Interviewer: The target is a GNAT family acetyltransferase from Lachnospiraceae: MNEIGEKETDEELLKGLISRINIADANEDVSFDVIWKDNHAAGFAFYSVDGGIKGVIPPGYGYIMEFYVEETWRRKGIGTDCVRRICERLKKVGCENIYLTSVPGSEEFWKNCGFTSTDLLDPDNGLHIWIRNI

The starting antibody, numbered sequentially along each chain, is: VH: QVQLQQSGAELMKPGASVKISCKATGYRPILYSFEWVKQRPGHGLEWIGEILPATGETHYNEKFKGKATFTADKSSNTAYMQLSSLTSEDSAVYYCARKGILIYLQQRYWGQGTSVTVSS VL: DIKMTQSPSSMYASLGERVTITCKASQDVGVYLNWFQQKPGKSPKTLIYRASTLFDGVPSRFSGSGSGQDYSLTISSLEYEDMGIYYCLQDYKTPFTFGSGTKLEIK

In silico complex, binder last:
């Protein structure tokens, strides 16, 4: 799940997922999708139409907030296909670009999904912003 | 740069109520909760609770249930804490902090603090 | 409630010295361990979140380590501006709880 301190209880994970679902239910520009494969929950995606970051990202970009595919389902094209569907949905509602910040170790995946690292930094965490035109 | 601006110092009488505010500048407000922290002179920090403006959900430290009440205005990115039935034990500096719910946004930004003094 | 035991409660150290402050949780808190610095009359400032992630703009001489129940904040080479009170906080389970603080004073 994370890079340092690696442990998270099932209780805290479930609480976090419920919180994200509740945010998506309360905010129409926010989506929380479960990634299903062969009747198994293979992962999830949390994404939005974003209001922007002044001086960094204009309003109206799509924003992939979290994206996770279970290890046993990785490298089977599930993640790439889900990102493609997210991009299609965001394009349909008017986004021309999508941004995200890649956690360390995910850079190759996002490159393969058509994202490009920029010189822009997220002001909250200092990570490089990645952008894809859609 | 994210900044949290709290309302000014309050001098209160016992039994009164006070409402303090915390306004955050910034972006992506649905991703952040506001937290409230108490610090009495010569004491450490004590977590009062939190509110998530995106849903209105709150969590209170049991010690402060009935004492503190949280509200928020999502559109103005402002959180409020009301302290009721004030006593001298409520005299403290009250901080707000803003923490994101996402892994890479979980760092806290702190307000400047609001001093509440309850005198007889 | 998860109890956070922080030590030492206070210490003196010399400029350039390696300083380590510890925090022990009464149960496993995983990555949900944070470090803050508070200077007299000022609000807390975040140093470390998620046990070991350095907050942007915090000098690289600060580092966090540990897992499970035992955590440390290390200043590799003490500077004058590092004087203040240091707190840990677990945000694994509500109510979130702070350590009692470590006052760091320079000779």
């Amino acid at each position: 799940m994370n890079e340092i301190g690696e442990k998270e209880t099932d209780e805290e994970l479930l609480k976090g997922l419920i919180s994200r679902i509740n945010i998506a239910d309360a905010n129409e520009d926010v989506s929380f999708d479960v990634i299903w494969k062969d009747n198994h929950a293979a992962g999830f995606a949390f994404y939005s139409v974003d209001g922007g970051i002044k001086g960094v990202i204009p309003p109206g970009y799509g924003y992939i907030m979290e994206f996770y595919v279970e290890e046993t389902w990785r490298r089977k094209g599930i993640g790439t296909d889900c990102v493609r569907r997210i991009c299609e949905r965001l394009k349909k509602v008017g986004c021309e670009n999508i941004y995200l910040t890649s956690v360390p170790g995910s850079e190759e995946f996002w490159k393969n999904c058509g994202f490009t690292s920029t010189d822009l930094l997220d002001p909250d965490n200092g990570l490089h912003i990645w952008i894809r035109n859609i | 740069q994210v900044q949290l601006q709290q309302s000014g110092a309050e001098l209160m009488k016992p039994g009164a109520s006070v409402k303090i505010s915390c306004k955050a500048t910034g972006y992506r407000p649905i991703l952040y909760s506001f937290e409230w922290v108490k610090q009495r002179p010569g004491h450490g920090l004590e977590w009062i609770g939190e509110i998530l403006p995106a849903t209105g959900e709150t969590h209170y430290n049991e010690k402060f249930k009935g004492k503190a009440t949280f509200t928020a205005d999502k559109s103005s990115n402002t959180a409020y804490m009301q302290l009721s039935s004030l006593t001298s034990e409520d005299s403290a500096v009250y901080y707000c902090a803003r923490k994101g719910i996402l892994i890479y946004l979980q760092q806290r930004y702190w307000g400047q603090g609001t001093s509440v003094t309850v005198s007889s | 409630d998860i109890k956070m035991t922080q030590s030492p409660s206070s210490m003196y150290a010399s400029l350039g010295e390696r300083v380590t402050i510890t925090c022990k949780a009464s149960q496993d808190v995983g990555v949900y361990l944070n470090w803050f610095q508070q200077k007299p009359g000022k609000s807390p400032k975040t140093l470390i979140y998620r046990a070991s992630t350095l907050f942007d703009g915090v000098p690289s001489r600060f580092s966090g380590s540990g897992s499970g129940q035992d955590y440390s904040l290390t200043i590799s080479s003490l500077e004058y501006e590092d004087m203040g009170i240091y707190y840990c906080l677990q945000d694994y389970k509500t109510p979130f709880t702070f350590g009692s603080g470590t006052k760091l004073e320079i000779k």

Designer: Every structure and outcome here is computed, and none has been checked by experiment.

Interviewer: What does VH Leu102Arg do? This CDR-H3 leucine rests against target Phe46, Met65 and Glu66.

Designer: It is expected to hurt badly, and no reliable binding arrangement emerges. Despite the nearby glutamate, a charged group probably suits the greasy phenylalanine and methionine poorly. The starting design remains the parent.

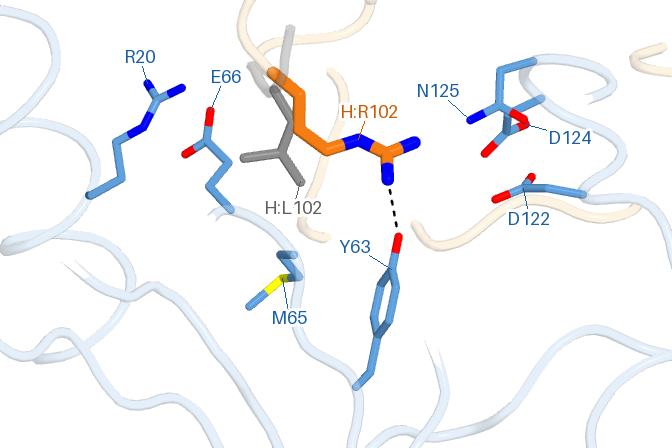
VH Leu102Arg near target Met65 and Glu66, with the old side chain gray, the new one orange and target residues blue. Each close-up shows one of several predicted models, with close polar atoms joined by dashes; the text follows the consensus of the predictions, so the two can differ.

Interviewer: VL Tyr32 touches and hydrogen-bonds to target Glu8. What about Tyr32Phe?

Designer: The ranking is essentially unchanged, so the parent stays. The ring still meets Glu8, which suggests the lost hydroxyl bond contributes little.

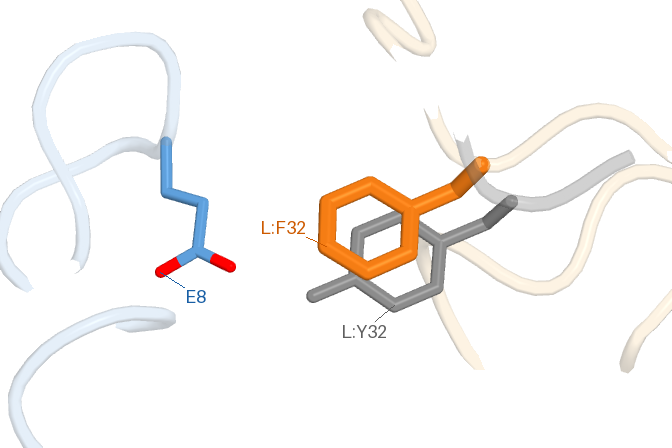
VL Tyr32Phe beside target Glu8.

Interviewer: Next come VH Arg28Val, VH Tyr104Glu and VL Gly30Arg. Arg28 contacts target Asp50, hydrogen-bonds to Tyr63 and forms salt bridges with Asp122 and Asp124. Tyr104 bonds to target Tyr63 and the Met65 backbone, while Gly30 grazes target Lys7.

Designer: The combination is predicted to impair binding severely, with no dependable placement. Removing a positive charge from among those aspartates is a plausible cause, but the mutations aren't separated.

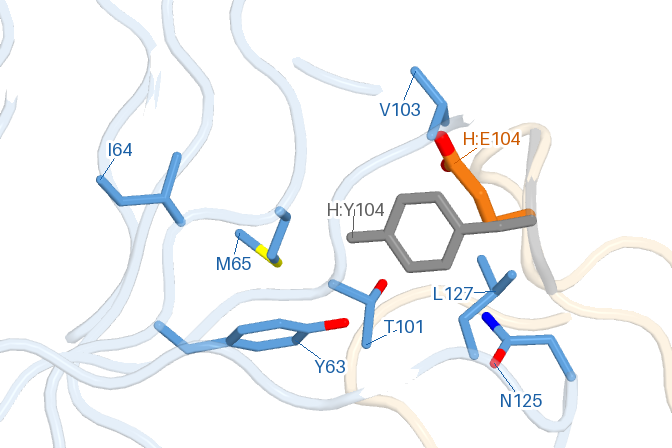
VH Tyr104Glu laid onto the parent's pose, near target Tyr63, Met65 and Val103.

Interviewer: How about VH Tyr32Leu, VH Leu102Tyr and VL Tyr32Ala? The VH tyrosine bonds to target Asp124, the leucine lies against target Phe46 and Met65, and the VL tyrosine meets target Glu8.

Designer: That ranks far lower, and the complex becomes uncertain. Lost hydrogen bonds or crowding at VH 102 could each be responsible.

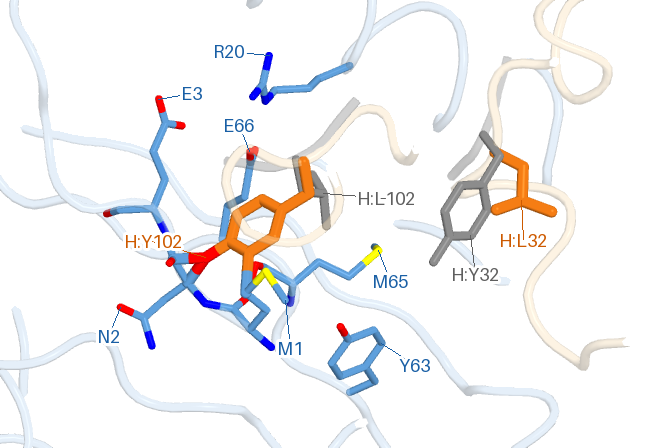
VH Leu102Tyr and Tyr32Leu, with target Arg20, Tyr63, Met65 and Glu66.

Interviewer: In CDR-L3, VL Tyr92 bonds to target Thr9 and leans on Glu12. What happens with Tyr92Ser?

Designer: Predicted binding holds about level, and the parent stays. Serine hydrogen-bonds to Glu12, VL Tyr32 gains contact with that same glutamate, and VL Arg50 pairs with target Glu8. These may compensate for the missing ring.

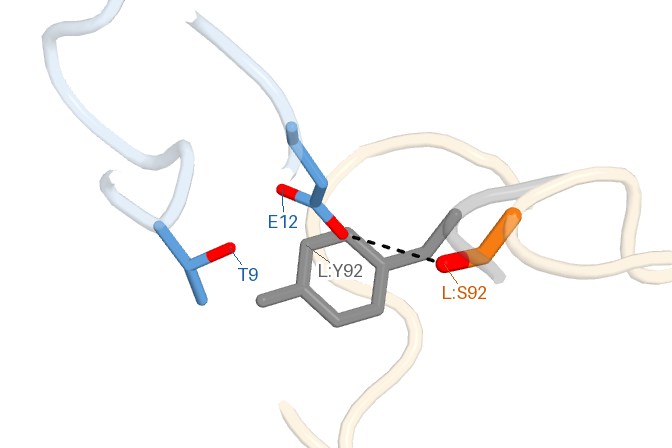
VL Tyr92Ser with target Thr9 and Glu12.

Interviewer: And VH Ile101Leu? The isoleucine touches target Ile23, and its backbone bonds to target Arg20.

Designer: The modelled interaction gets weaker. Leucine only brushes those residues, VH Leu52 loses target Ile23, and VL Tyr32 loses its bond to target Glu8. Isoleucine branches closer to the backbone, which may seat the loop better against this helix.

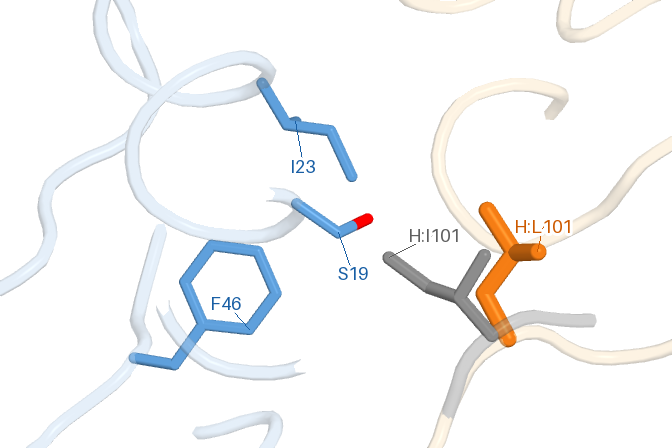
VH Ile101Leu near target Ser19, Ile23 and Phe46.

Interviewer: What if VL Tyr92Asn replaces the ring beside target Thr9 and Glu12?

Designer: This is expected to help, and it becomes the parent. Asparagine hydrogen-bonds to target Lys15, including through its backbone, and VL Arg50 forms a salt bridge with target Glu12. Those polar pairings apparently outweigh losing the links from VH Arg98 to target Asp124 and from VL Tyr32 to target Glu8.

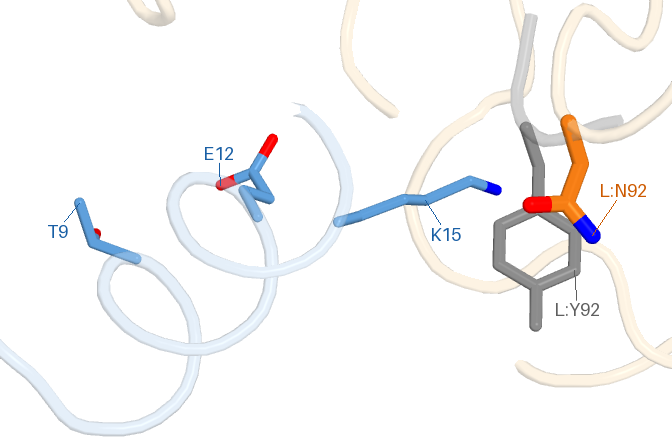
VL Tyr92Asn with target Thr9, Glu12 and Lys15.

Interviewer: Now take VH Tyr27Asn, VH Tyr104Glu and the reversal VL Asn92Tyr. In this parent, Tyr27 lies against target Ile53, Lys54 and Pro123, Tyr104 touches target Val103, and Asn92 bonds to target Lys15.

Designer: The variant is expected to be a stronger binder, so all three carry forward. Asn27 keeps Ile53 and bonds to the Lys54 backbone, while VH Arg28 also reaches Ile53. Glu104 touches Val103 and target Leu127. Tyr92 returns to target Glu12, which loses its salt bridge to VL Arg50.

A closer fit to the Ile53 loop may explain the gain, though no mutation can be credited alone. Evidently Glu104, part of an earlier losing combination, is acceptable in this setting.

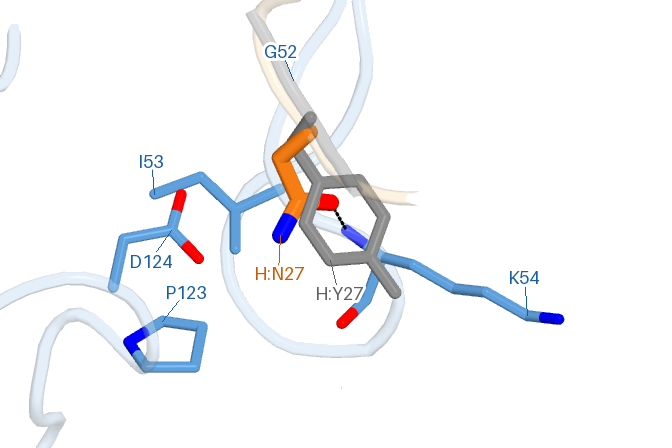
VH Tyr27Asn near target Ile53, Lys54 and Pro123.

Interviewer: VH Ile30 only skims target Asn27 and Val30. How does Ile30Phe fare?

Designer: It ranks lower. The ring reaches target Ile23, Val30 and Met65, and VH Glu104 gains a bond to target Thr101. However, Glu104 leaves target Val103 and VH Ala54 leaves Ile23. The extra bulk may fill one space at the cost of the fit elsewhere.

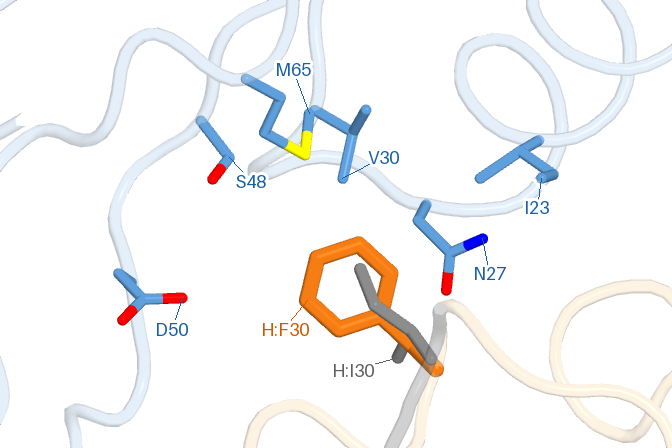
VH Ile30Phe among target Ile23, Asn27, Val30 and Met65.

Interviewer: Consider VH Asn27Thr, VH Leu52Glu and VL Tyr32Ala. Asn27 holds target Ile53 and the Lys54 backbone, Leu52 touches target Ile23, and Tyr32 now meets target Glu12.

Designer: Together they are expected to hurt greatly, leaving no trustworthy model of the complex. A charge beside hydrophobic Ile23 could be costly, but either other mutation might contribute.

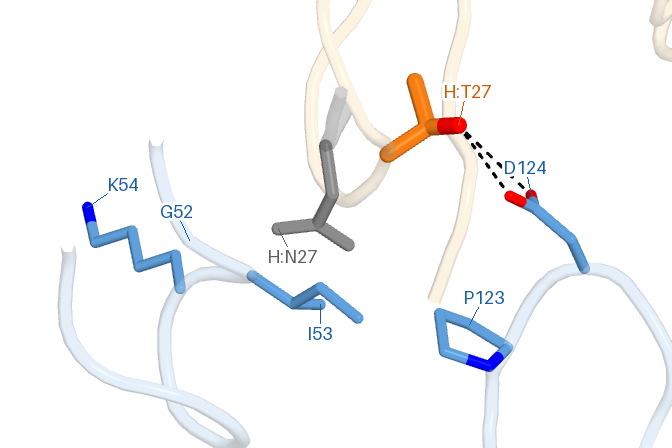
VH Asn27Thr near target Gly52, Ile53 and Lys54.

Interviewer: What about Asn27Lys, Ile101Arg and Glu104Phe, all in VH? The old residues respectively meet target Ile53 and Lys54, Arg20 and Ile23, and Val103 and Leu127.

Designer: A much weaker binder is expected, with no convincing docking. Arginine at 101 might be repelled by target Arg20, although this step cannot single it out.

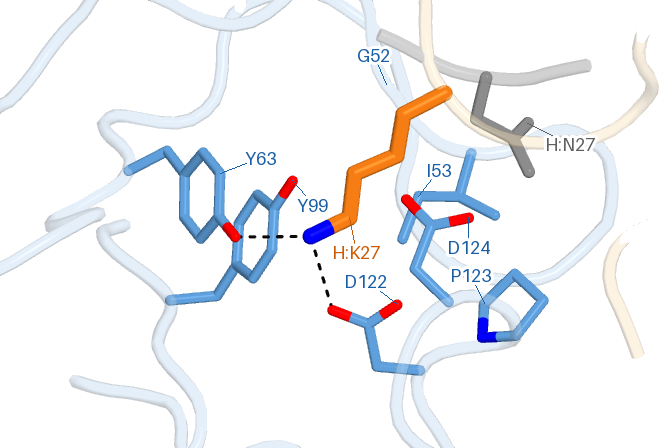
VH Asn27Lys with target Ile53, Asp122 and Asp124.

Interviewer: Then there are VH Arg28Tyr, VH Ile30Val and VL Tyr92Asp. Arg28 sits among the target aspartates, Ile30 skims target Val30, and Tyr92 rests on target Glu12.

Designer: The ranking falls steeply, and the antibody's placement is unresolved. The set removes a positive charge from one acidic patch and adds a negative charge beside another, so either or both could matter.

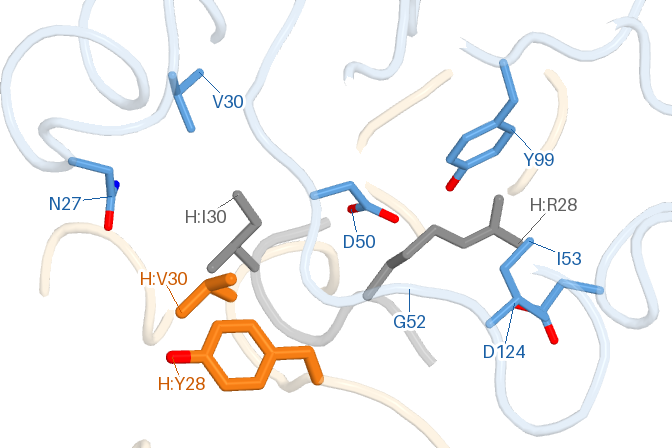
VH Arg28Tyr and Ile30Val laid onto the parent's pose, near target Val30, Asp50 and Asp124.

Interviewer: VH Tyr32 hydrogen-bonds to target Asp124, VH Leu105 presses against it, and VH Tyr109 just reaches it. What follows from Tyr32Phe, Leu105Pro and Tyr109Thr?

Designer: They are predicted to impair binding heavily, and no clear binding mode remains. Phenylalanine lacks the bonding hydroxyl and proline may distort CDR-H3, but their shares are unknown.

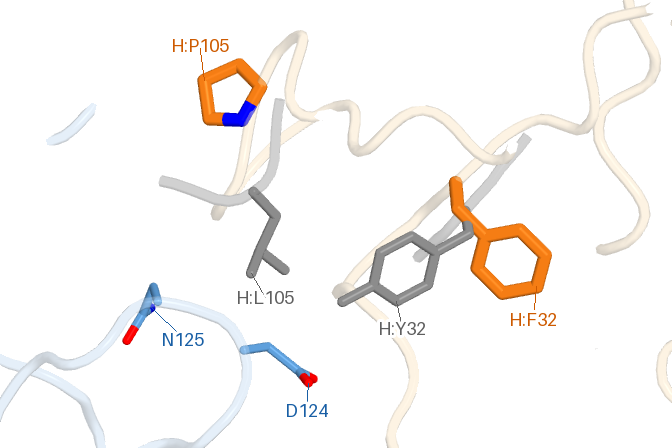
VH Leu105Pro and Tyr32Phe laid onto the parent's pose, beside target Asp124 and Asn125.

Interviewer: And VH Thr55Ser, Ile103Trp and Tyr109Trp? Thr55 touches target Asn22 and Ile23, the Ile103 backbone bonds to target Glu66, and Tyr109 grazes target Asp124.

Designer: The modelled interaction gets stronger, making this the parent. Ser55 preserves its contacts, Trp103 keeps the backbone bond and reaches target Ile4, and Trp109 settles against Asp124. VH Glu57 gains a bond to target Ser19, and VH Leu31 meets target Tyr63. Meanwhile VH Leu52 and Ile101 lose target Ile23, and VL Tyr32 loses target Glu12. The broad tryptophan rings plausibly cover more surface, but the gain belongs to the set.

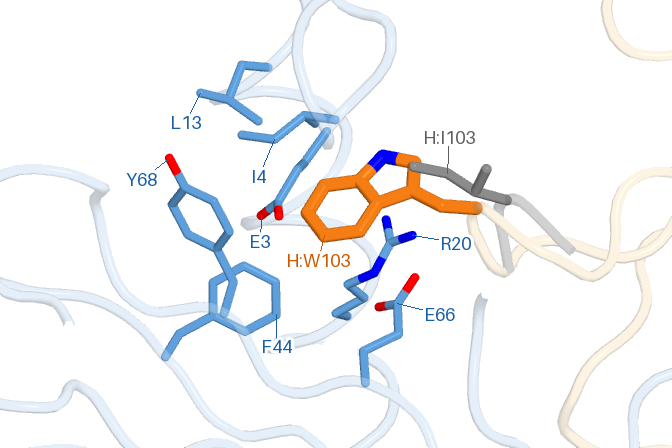
VH Ile103Trp near target Ile4, Phe44 and Glu66.

Interviewer: How do VH Leu52Arg, VH Gln107Phe and VL Tyr32Leu do? Leu52 and Tyr32 now barely reach target Ser19 and Gly5, respectively. Gln107 bonds to the target Asp124 backbone and touches Asn125.

Designer: They rank far lower, and the antibody shifts. Arg52 bonds to Ser19, but neither Phe107 nor Leu32 holds a stable contact. VH Glu57, Trp103 and Leu105 also lose their packing against the target. Losing glutamine's backbone bond may contribute to the shift.

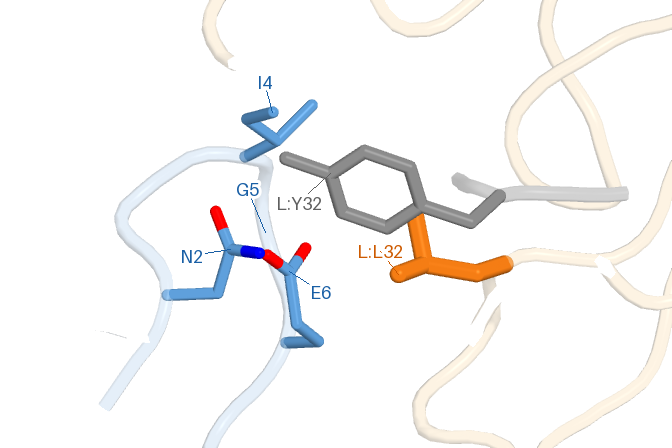
VL Tyr32Leu near target Ile4, Gly5 and Glu6.

Interviewer: What about VH Arg28Lys alone? Arginine touches target Asp50 and Ile53, bonds to Tyr63, and bridges Asp122 and Asp124.

Designer: It is expected to hurt substantially, despite keeping the charge. Lysine pairs with Asp50, bonds to target Tyr99 and the Gly52 backbone, and still touches Ile53 and Tyr63, but the bridges to Asp122 and Asp124 disappear. VH Asn27 and Glu104 also lose hydrogen bonds. Arginine's broad, flat tip can probably engage several partners in a way lysine's single amine cannot.

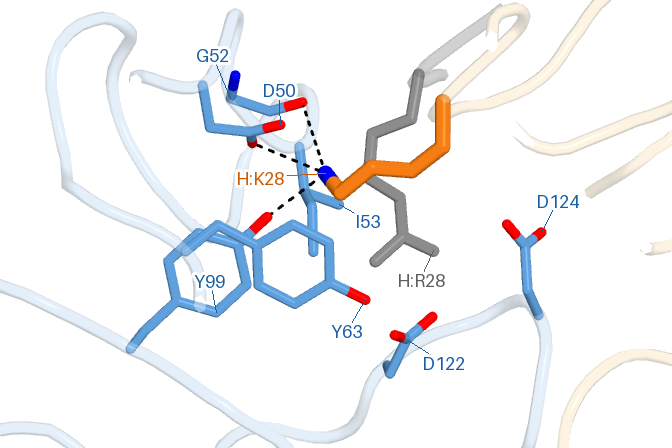
VH Arg28Lys among target Asp50, Tyr63, Tyr99, Asp122 and Asp124.

Interviewer: Which design ranks highest overall?

Designer: The one carrying VH Tyr27Asn, Thr55Ser, Ile103Trp, Tyr104Glu and Tyr109Trp, with VL back at its starting sequence. It ranks far above the start, with a confidently predicted interface: VH: QVQLQQSGAELMKPGASVKISCKATGNRPILYSFEWVKQRPGHGLEWIGEILPASGETHYNEKFKGKATFTADKSSNTAYMQLSSLTSEDSAVYYCARKGILWELQQRWWGQGTSVTVSS VL: DIKMTQSPSSMYASLGERVTITCKASQDVGVYLNWFQQKPGKSPKTLIYRASTLFDGVPSRFSGSGSGQDYSLTISSLEYEDMGIYYCLQDYKTPFTFGSGTKLEIK

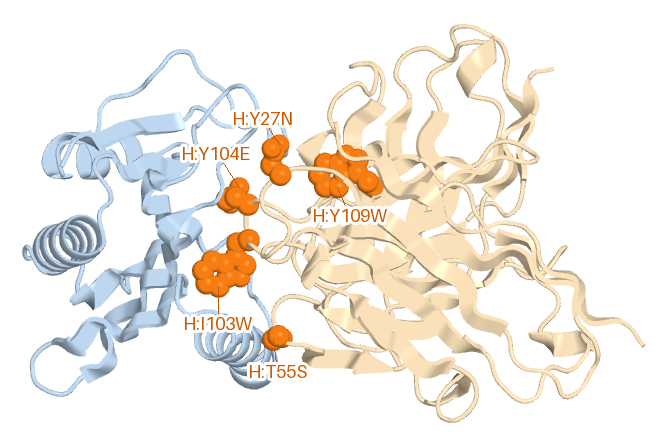
The final complex, with the target pale blue, the binder pale orange and side chains that differ from the start as orange spheres.

Interviewer: So what does this target want from a binder?

Designer: The predictions favor arginine at VH 28 for target Asp122 and Asp124, leucine at VH 102 against target Phe46 and Met65, and isoleucine at VH 101 by the target's Arg20 helix. Single mutations support each choice.

With less certainty, they favor surrounding target Asp124 with hydrogen-bond donors at VH 32 and 107 and a nonpolar side chain at VH 105. Asn27 with Glu104, and Ser55 with Trp103 and Trp109, are supported only as VH combinations. VL is more forgiving, accepting tyrosine, serine or asparagine at 92 and either tyrosine or phenylalanine at 32.

The predictions argue against a positive charge at VH 102, a bulky ring at VH 30, and assuming that similar residues, such as lysine for arginine or leucine for isoleucine, are interchangeable.